A minibinder against a Burkholderiales Nif11 domain-containing protein

The target was a Nif11 domain-containing protein from Burkholderiales, or possibly one domain of it: MSQAVTAFRKFANDNPEVQRELIQITEAAQGFDLTALTALAQRENFNISVQELEAFMAEMADNDELSDFELEMVAAGTPIVCGNTGL

The starting design was a 71-residue minibinder: SSHLFLAYFDVILLAQYIIKKPGASRKQLEKALRRLRRFKRILKEAGASEEAIRVIERLEREIEKLLEEIN

The site was mostly helical, mixing nonpolar target residues such as L22, F32, M57 and L87 with polar and charged ones such as R9, N13, E27 and D64. The binder laid its first helix across it, with further contacts from its other two helices and its loops.

All structures and effects on binding described here were computed, not measured. Each variant was built on and compared with the best design so far, called the reference.

The first change, F5H, replaced a helix 1 phenylalanine that rested against target A12, N13, Q19, L22 and L87. Computationally, the variant bound less favorably than the reference. The binder shifted, and histidine hydrogen-bonded to target Q19 and touched I23 but left the other four partners. A smaller, polar ring probably filled this pocket poorly.

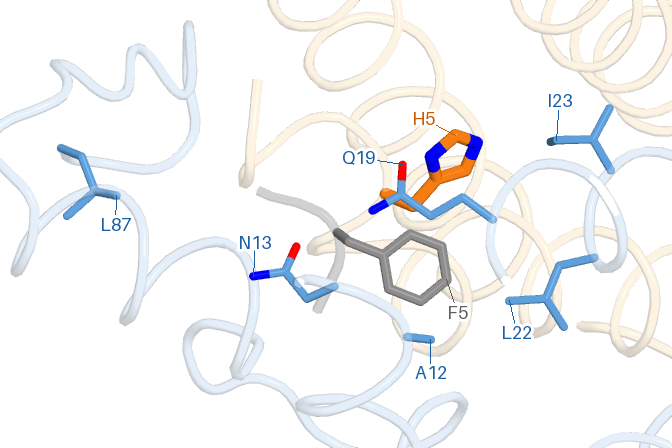
F5H, with the old side chain gray, the new one orange, and target residues including Q19, L22 and L87 blue. These views use one predicted model apiece and draw its polar contacts as dashes; a bond that most other predictions lack is treated as absent in the text.

K27R changed a helix 2 lysine that had no consistent partner. According to the model, it likely had no effect on binding. Arginine formed a salt bridge with target D64, while binder R58 stopped packing against target E27. A peripheral charge pair may gain little over contact with water.

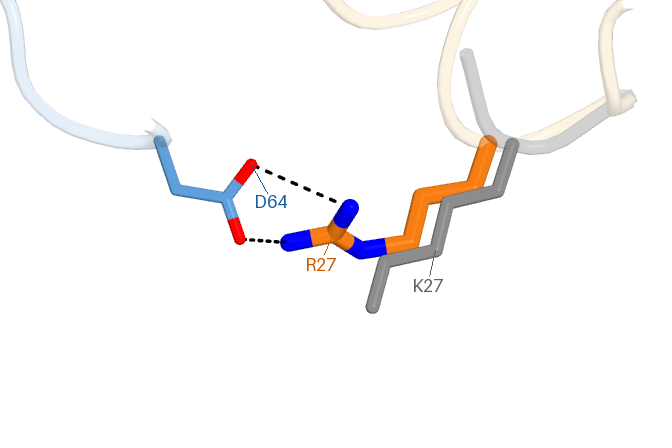
K27R beside target D64.

L6Q replaced a helix 1 leucine touching target R9, N13 and F69. With it, the binder was predicted to track the reference closely. Glutamine kept R9 and N13 but lost F69, and new hydrogen bonds, including one from the binder's F5 backbone to target N13, may have compensated. The change was not kept.

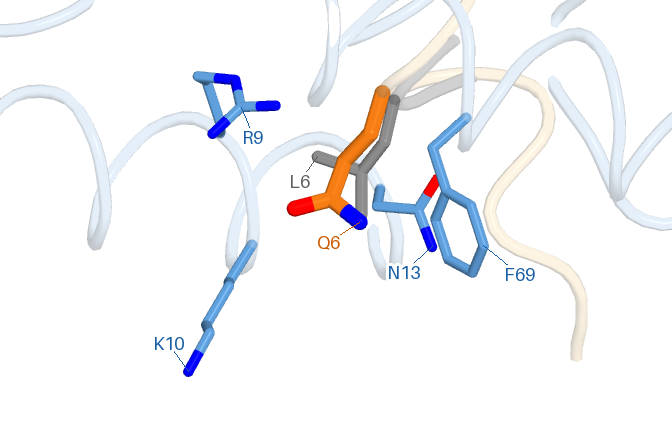
L6Q with target R9, N13 and F69.

F5V put valine in place of the ring lying among target A12, N13, Q19, L22 and L87. The modelled binder engaged the target less tightly than the reference did. Valine touched target R9 but reached neither leucine, and binder L4 and Y8 also lost target L87. As with histidine, the missing nonpolar bulk probably mattered.

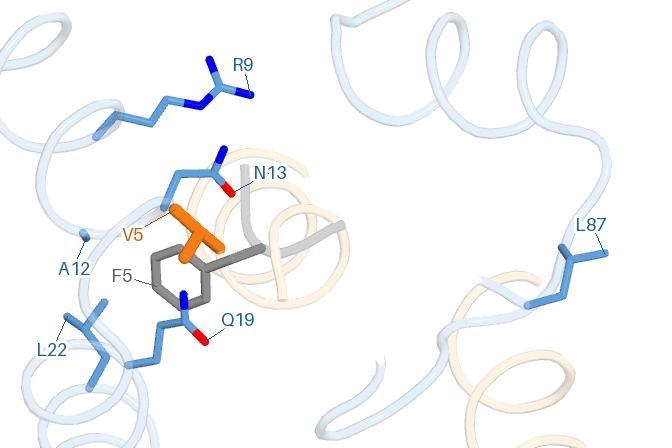
F5V with target R9, N13, L22 and L87.

K20R altered a helix 1 lysine that only grazed target F32. It left an equally good binder in the prediction. Arginine lay against F32 and formed a salt bridge with target E54; the contacts do not explain why this brought no gain.

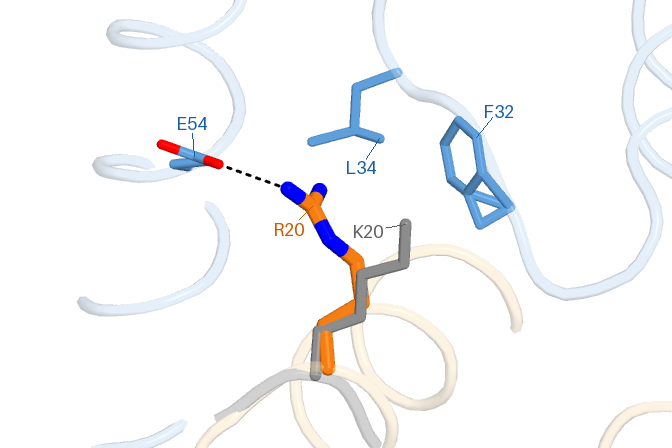
K20R with target F32, L34 and E54.

Q16F replaced a helix 1 glutamine whose only partner was target F32. Computationally, the variant bound more favorably and became the reference. The ring touched target F32, L34 and M57, although binder F9 lost target L37. Phenylalanine likely covered this hydrophobic patch better than a polar amide could.

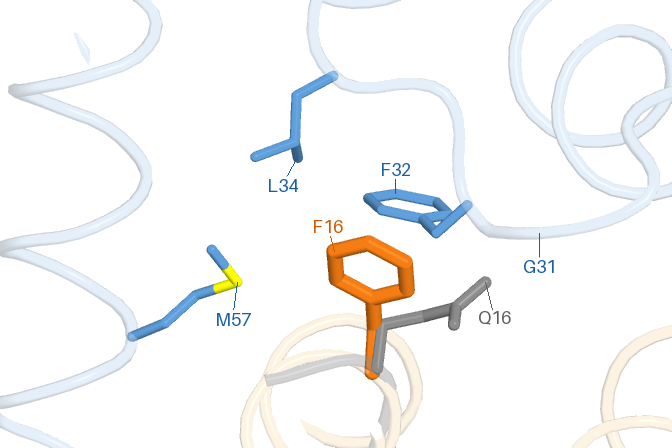
Q16F with target F32, L34 and M57.

L6Q was then made alongside F16, where the leucine again touched target R9, N13 and F69. The model indicated that it likely enhanced binding, and it was carried forward. Glutamine hydrogen-bonded to target R9, and binder positions 5 and 6 both gained backbone hydrogen bonds to target N13. In the earlier attempt, the R9 bond had not formed and position 6 already had its backbone bond. This may explain why one change fared differently in two backgrounds.

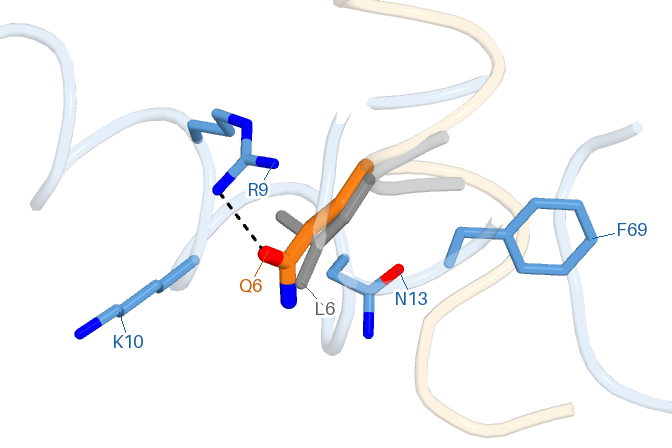
L6Q with target R9, K10, N13 and F69.

A48Q enlarged an alanine in the loop before helix 3, which sat against target L87. With it, the binder was expected to underperform the reference by a wide margin. Glutamine found no lasting partner, and helix 1 gained contacts with target T26 while losing some with F32, L34 and F56. The longer, polar side chain perhaps could not fit beside L87.

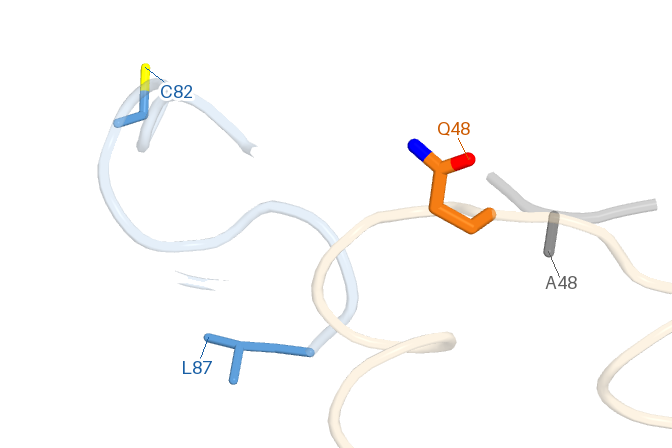
A48Q with target C82 and L87.

D10N neutralized a helix 1 aspartate that formed a salt bridge with target R9, hydrogen-bonded to S67 and touched M60. The variant was predicted to engage the target less tightly than the reference. Asparagine hydrogen-bonded to target R9 and E70, but these neutral bonds apparently could not replace the charge pair and the S67 bond.

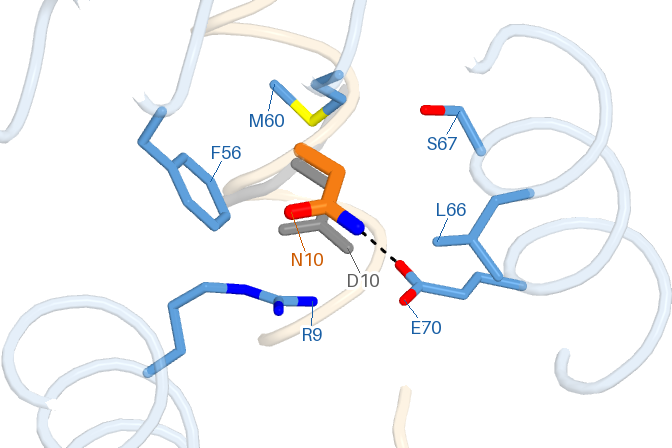
D10N with target R9, M60, S67 and E70.

D10R reversed the charge of the same aspartate, the partner of target R9 and S67. It left a far weaker predicted binder. Arginine touched only target M60 and L66, and binder Q6 lost its packing against R9. Repulsion between the two arginines was a likely cause.

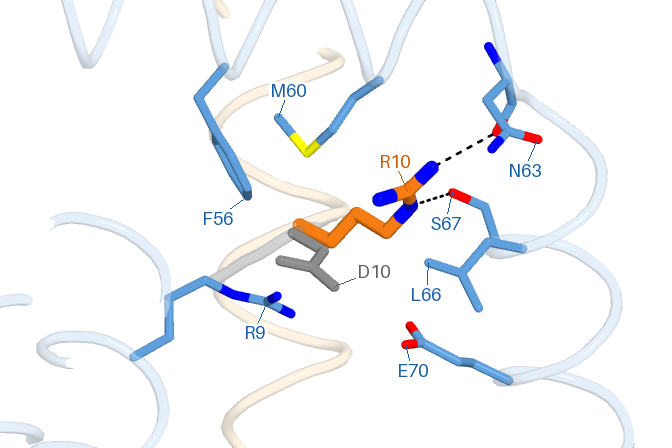
D10R with target R9, M60, L66 and S67.

Y8W enlarged a helix 1 ring that touched target I23 and L87. Computationally, the variant bound comparably to the reference. Tryptophan kept both partners and added target T26, but binder F9 lost target L22 and F56, so gains and losses may have cancelled.

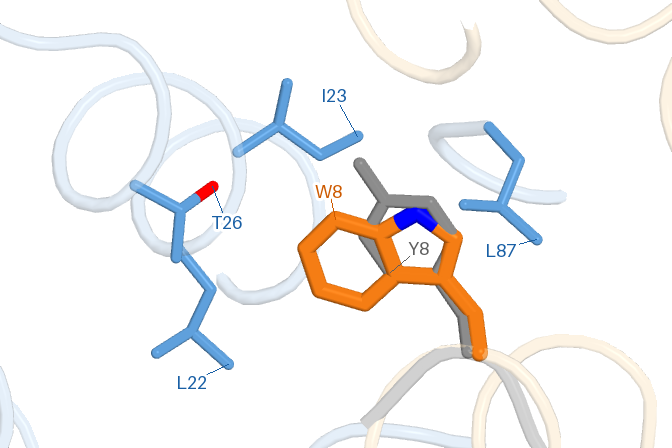
Y8W with target I23, T26 and L87.

F16D put aspartate in place of the ring contacting target F32, L34 and M57. According to the model, it likely diminished binding. Only F32 remained a partner. A short, charged group is costly to bury, which fits the inference that this patch preferred a large hydrophobe.

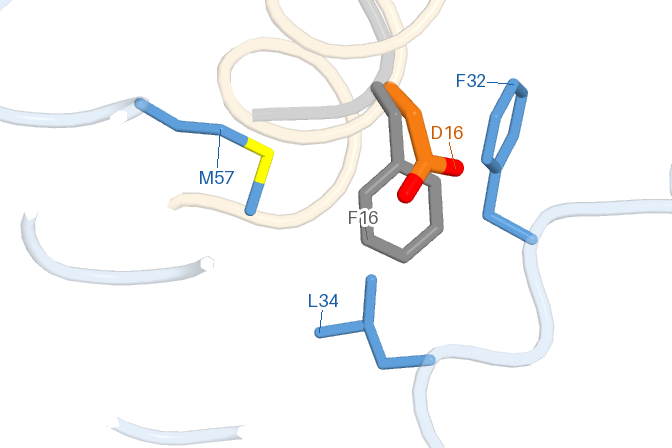
F16D with target F32, L34 and M57.

R35N shortened a helix 2 arginine that, in this reference, leaned on target L66. With it, the binder was expected to stay level with the reference. Asparagine still touched L66, suggesting that this contact did not need a long, charged side chain.

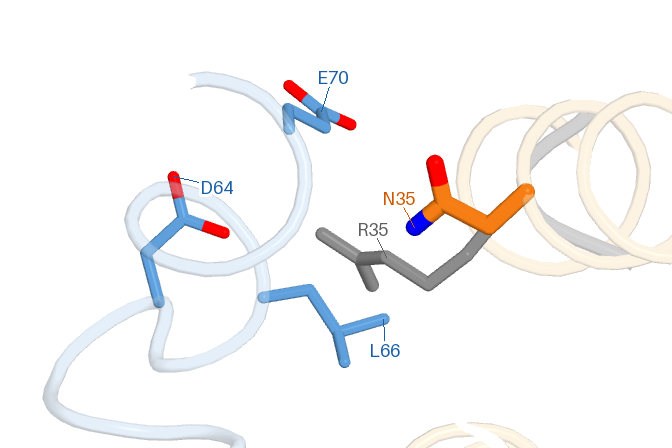
R35N with target D64, L66 and E70.

E51S replaced a helix 3 glutamate lying against target E27. The modelled variant engaged the target more tightly and became the reference. Serine hydrogen-bonded to E27, so the gain probably came from exchanging repulsion between two negative charges for a favorable polar contact.

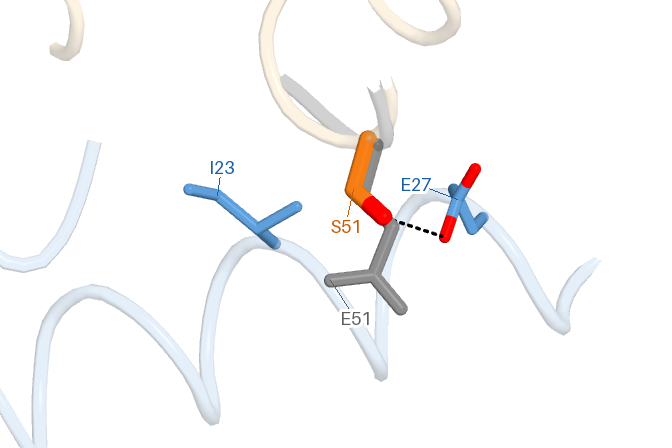
E51S with target I23 and E27.

K27R was made again on this reference, where the lysine still lacked a regular partner. It left predicted binding about as good as before. Arginine merely brushed target D64, while binder K31 stopped packing against that residue, so there was apparently little net gain.

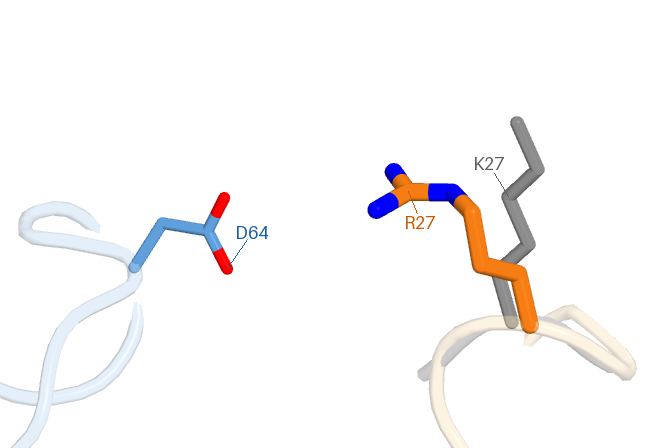
K27R near target D64.

F9L replaced a helix 1 ring surrounded by target V5, F8, R9, L22 and F56. Computationally, the variant compared unfavorably with the reference. Leucine retained only R9 and L22. Although nonpolar, it seemed too small to span the pocket and reach its two aromatic residues.

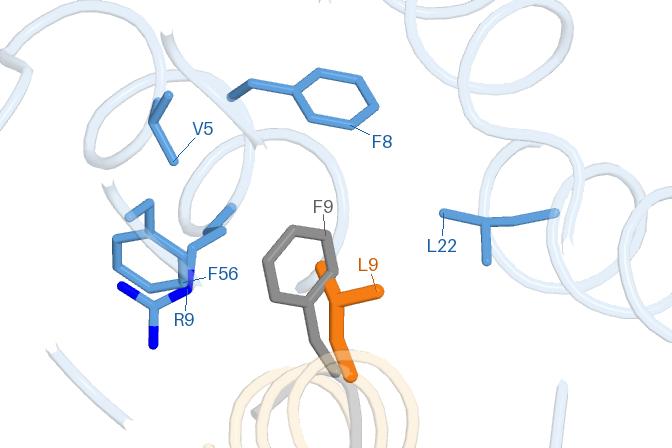
F9L with target V5, F8, R9, L22 and F56.

F5Q substituted glutamine for the ring touching target A12, N13, Q19, L22 and L87. The model indicated that it likely diminished binding greatly. The binder could not be placed reliably, so no new contacts could be described. Loss of a large nonpolar ring would account for this result as well as those for histidine and valine.

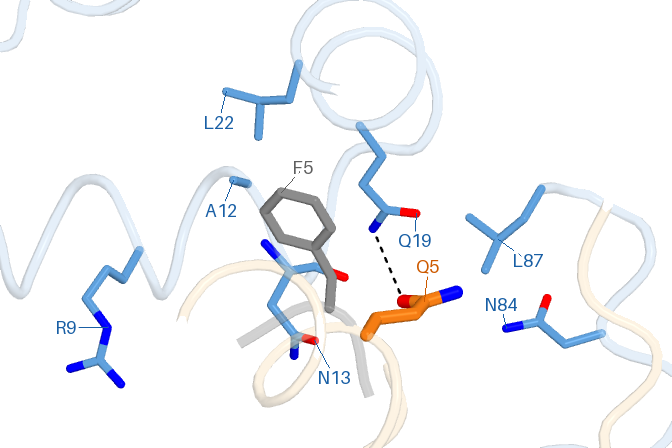
F5Q with target A12, N13, Q19, L22 and L87.

D10W put tryptophan where aspartate met target R9, M60 and S67. With it, the binder was predicted to fall far short of the reference. The ring lay against target R9, F56 and M57 without the salt bridge, and the binder moved, separating its S2 and H3 from target N13, F69 and E72. Added bulk probably compounded the loss of charge.

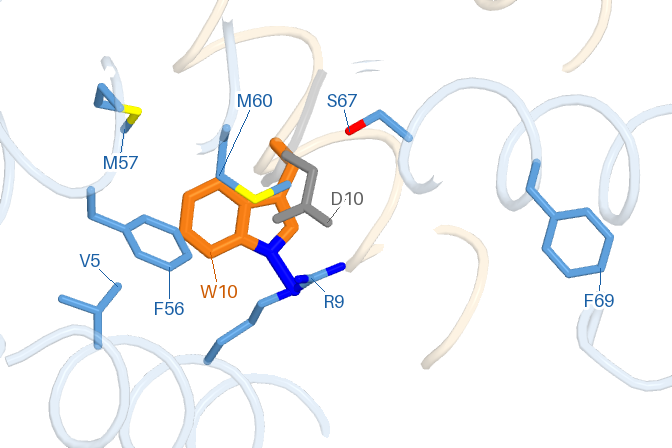
D10W with target R9, F56, M57, M60 and S67.

Y17M replaced a helix 1 tyrosine resting on target M57, A58 and A61. The modelled binder held the target less tightly than the reference did. Methionine lost A58 and the binder shifted, again giving up contacts at its S2 and H3. The rigid ring may have helped seat the whole helix.

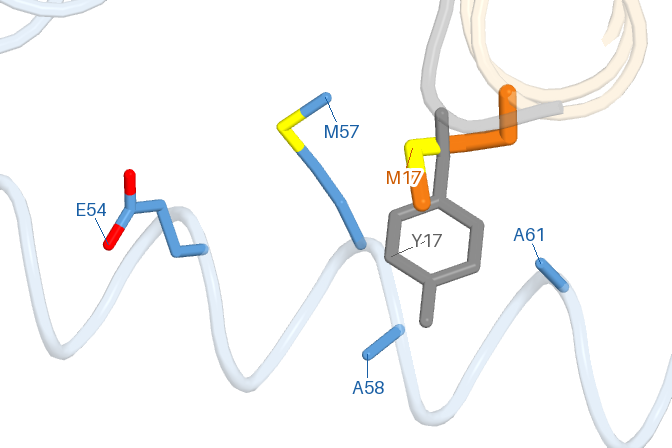
Y17M with target M57, A58 and A61.

The best design overall carried Q16F, L6Q and E51S, and was predicted to bind far better than the start, with a confidently modelled interface: SSHLFQAYFDVILLAFYIIKKPGASRKQLEKALRRLRRFKRILKEAGASESAIRVIERLEREIEKLLEEIN

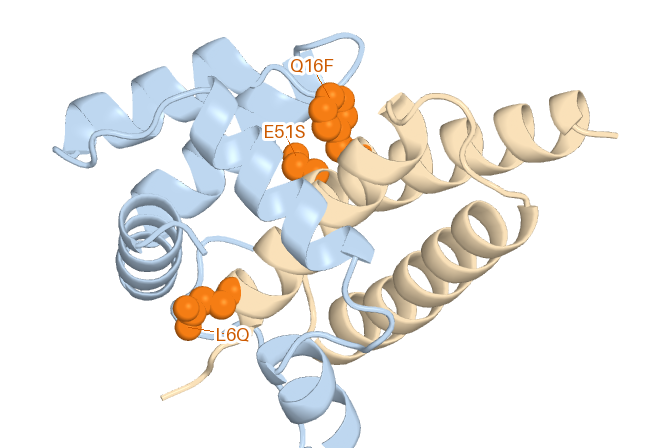
The final complex, with the target pale blue, the binder pale orange, and the side chains from L6Q, Q16F and E51S as orange spheres.

The predictions favored an interface carried by binder helix 1, with large rings on the target's nonpolar patches: F5 against target L22 and L87, F9 against F8 and F56, F16 against F32, L34 and M57, and Y17 against M57, A58 and A61. Among the binder's polar positions, they favored a small acid at 10 facing target R9, glutamine at 6 once F16 was present, and a neutral hydrogen-bonding serine at 51 facing target E27. Loop position 48 did much better as alanine than as glutamine, whereas positions 8, 20, 27 and 35 tolerated the changes tried without benefiting.

The predictions disfavored smaller, more flexible or polar replacements for those four rings, loss of the negative charge at binder position 10, especially with added bulk, a long polar side chain at 48, and an acid beside target E27.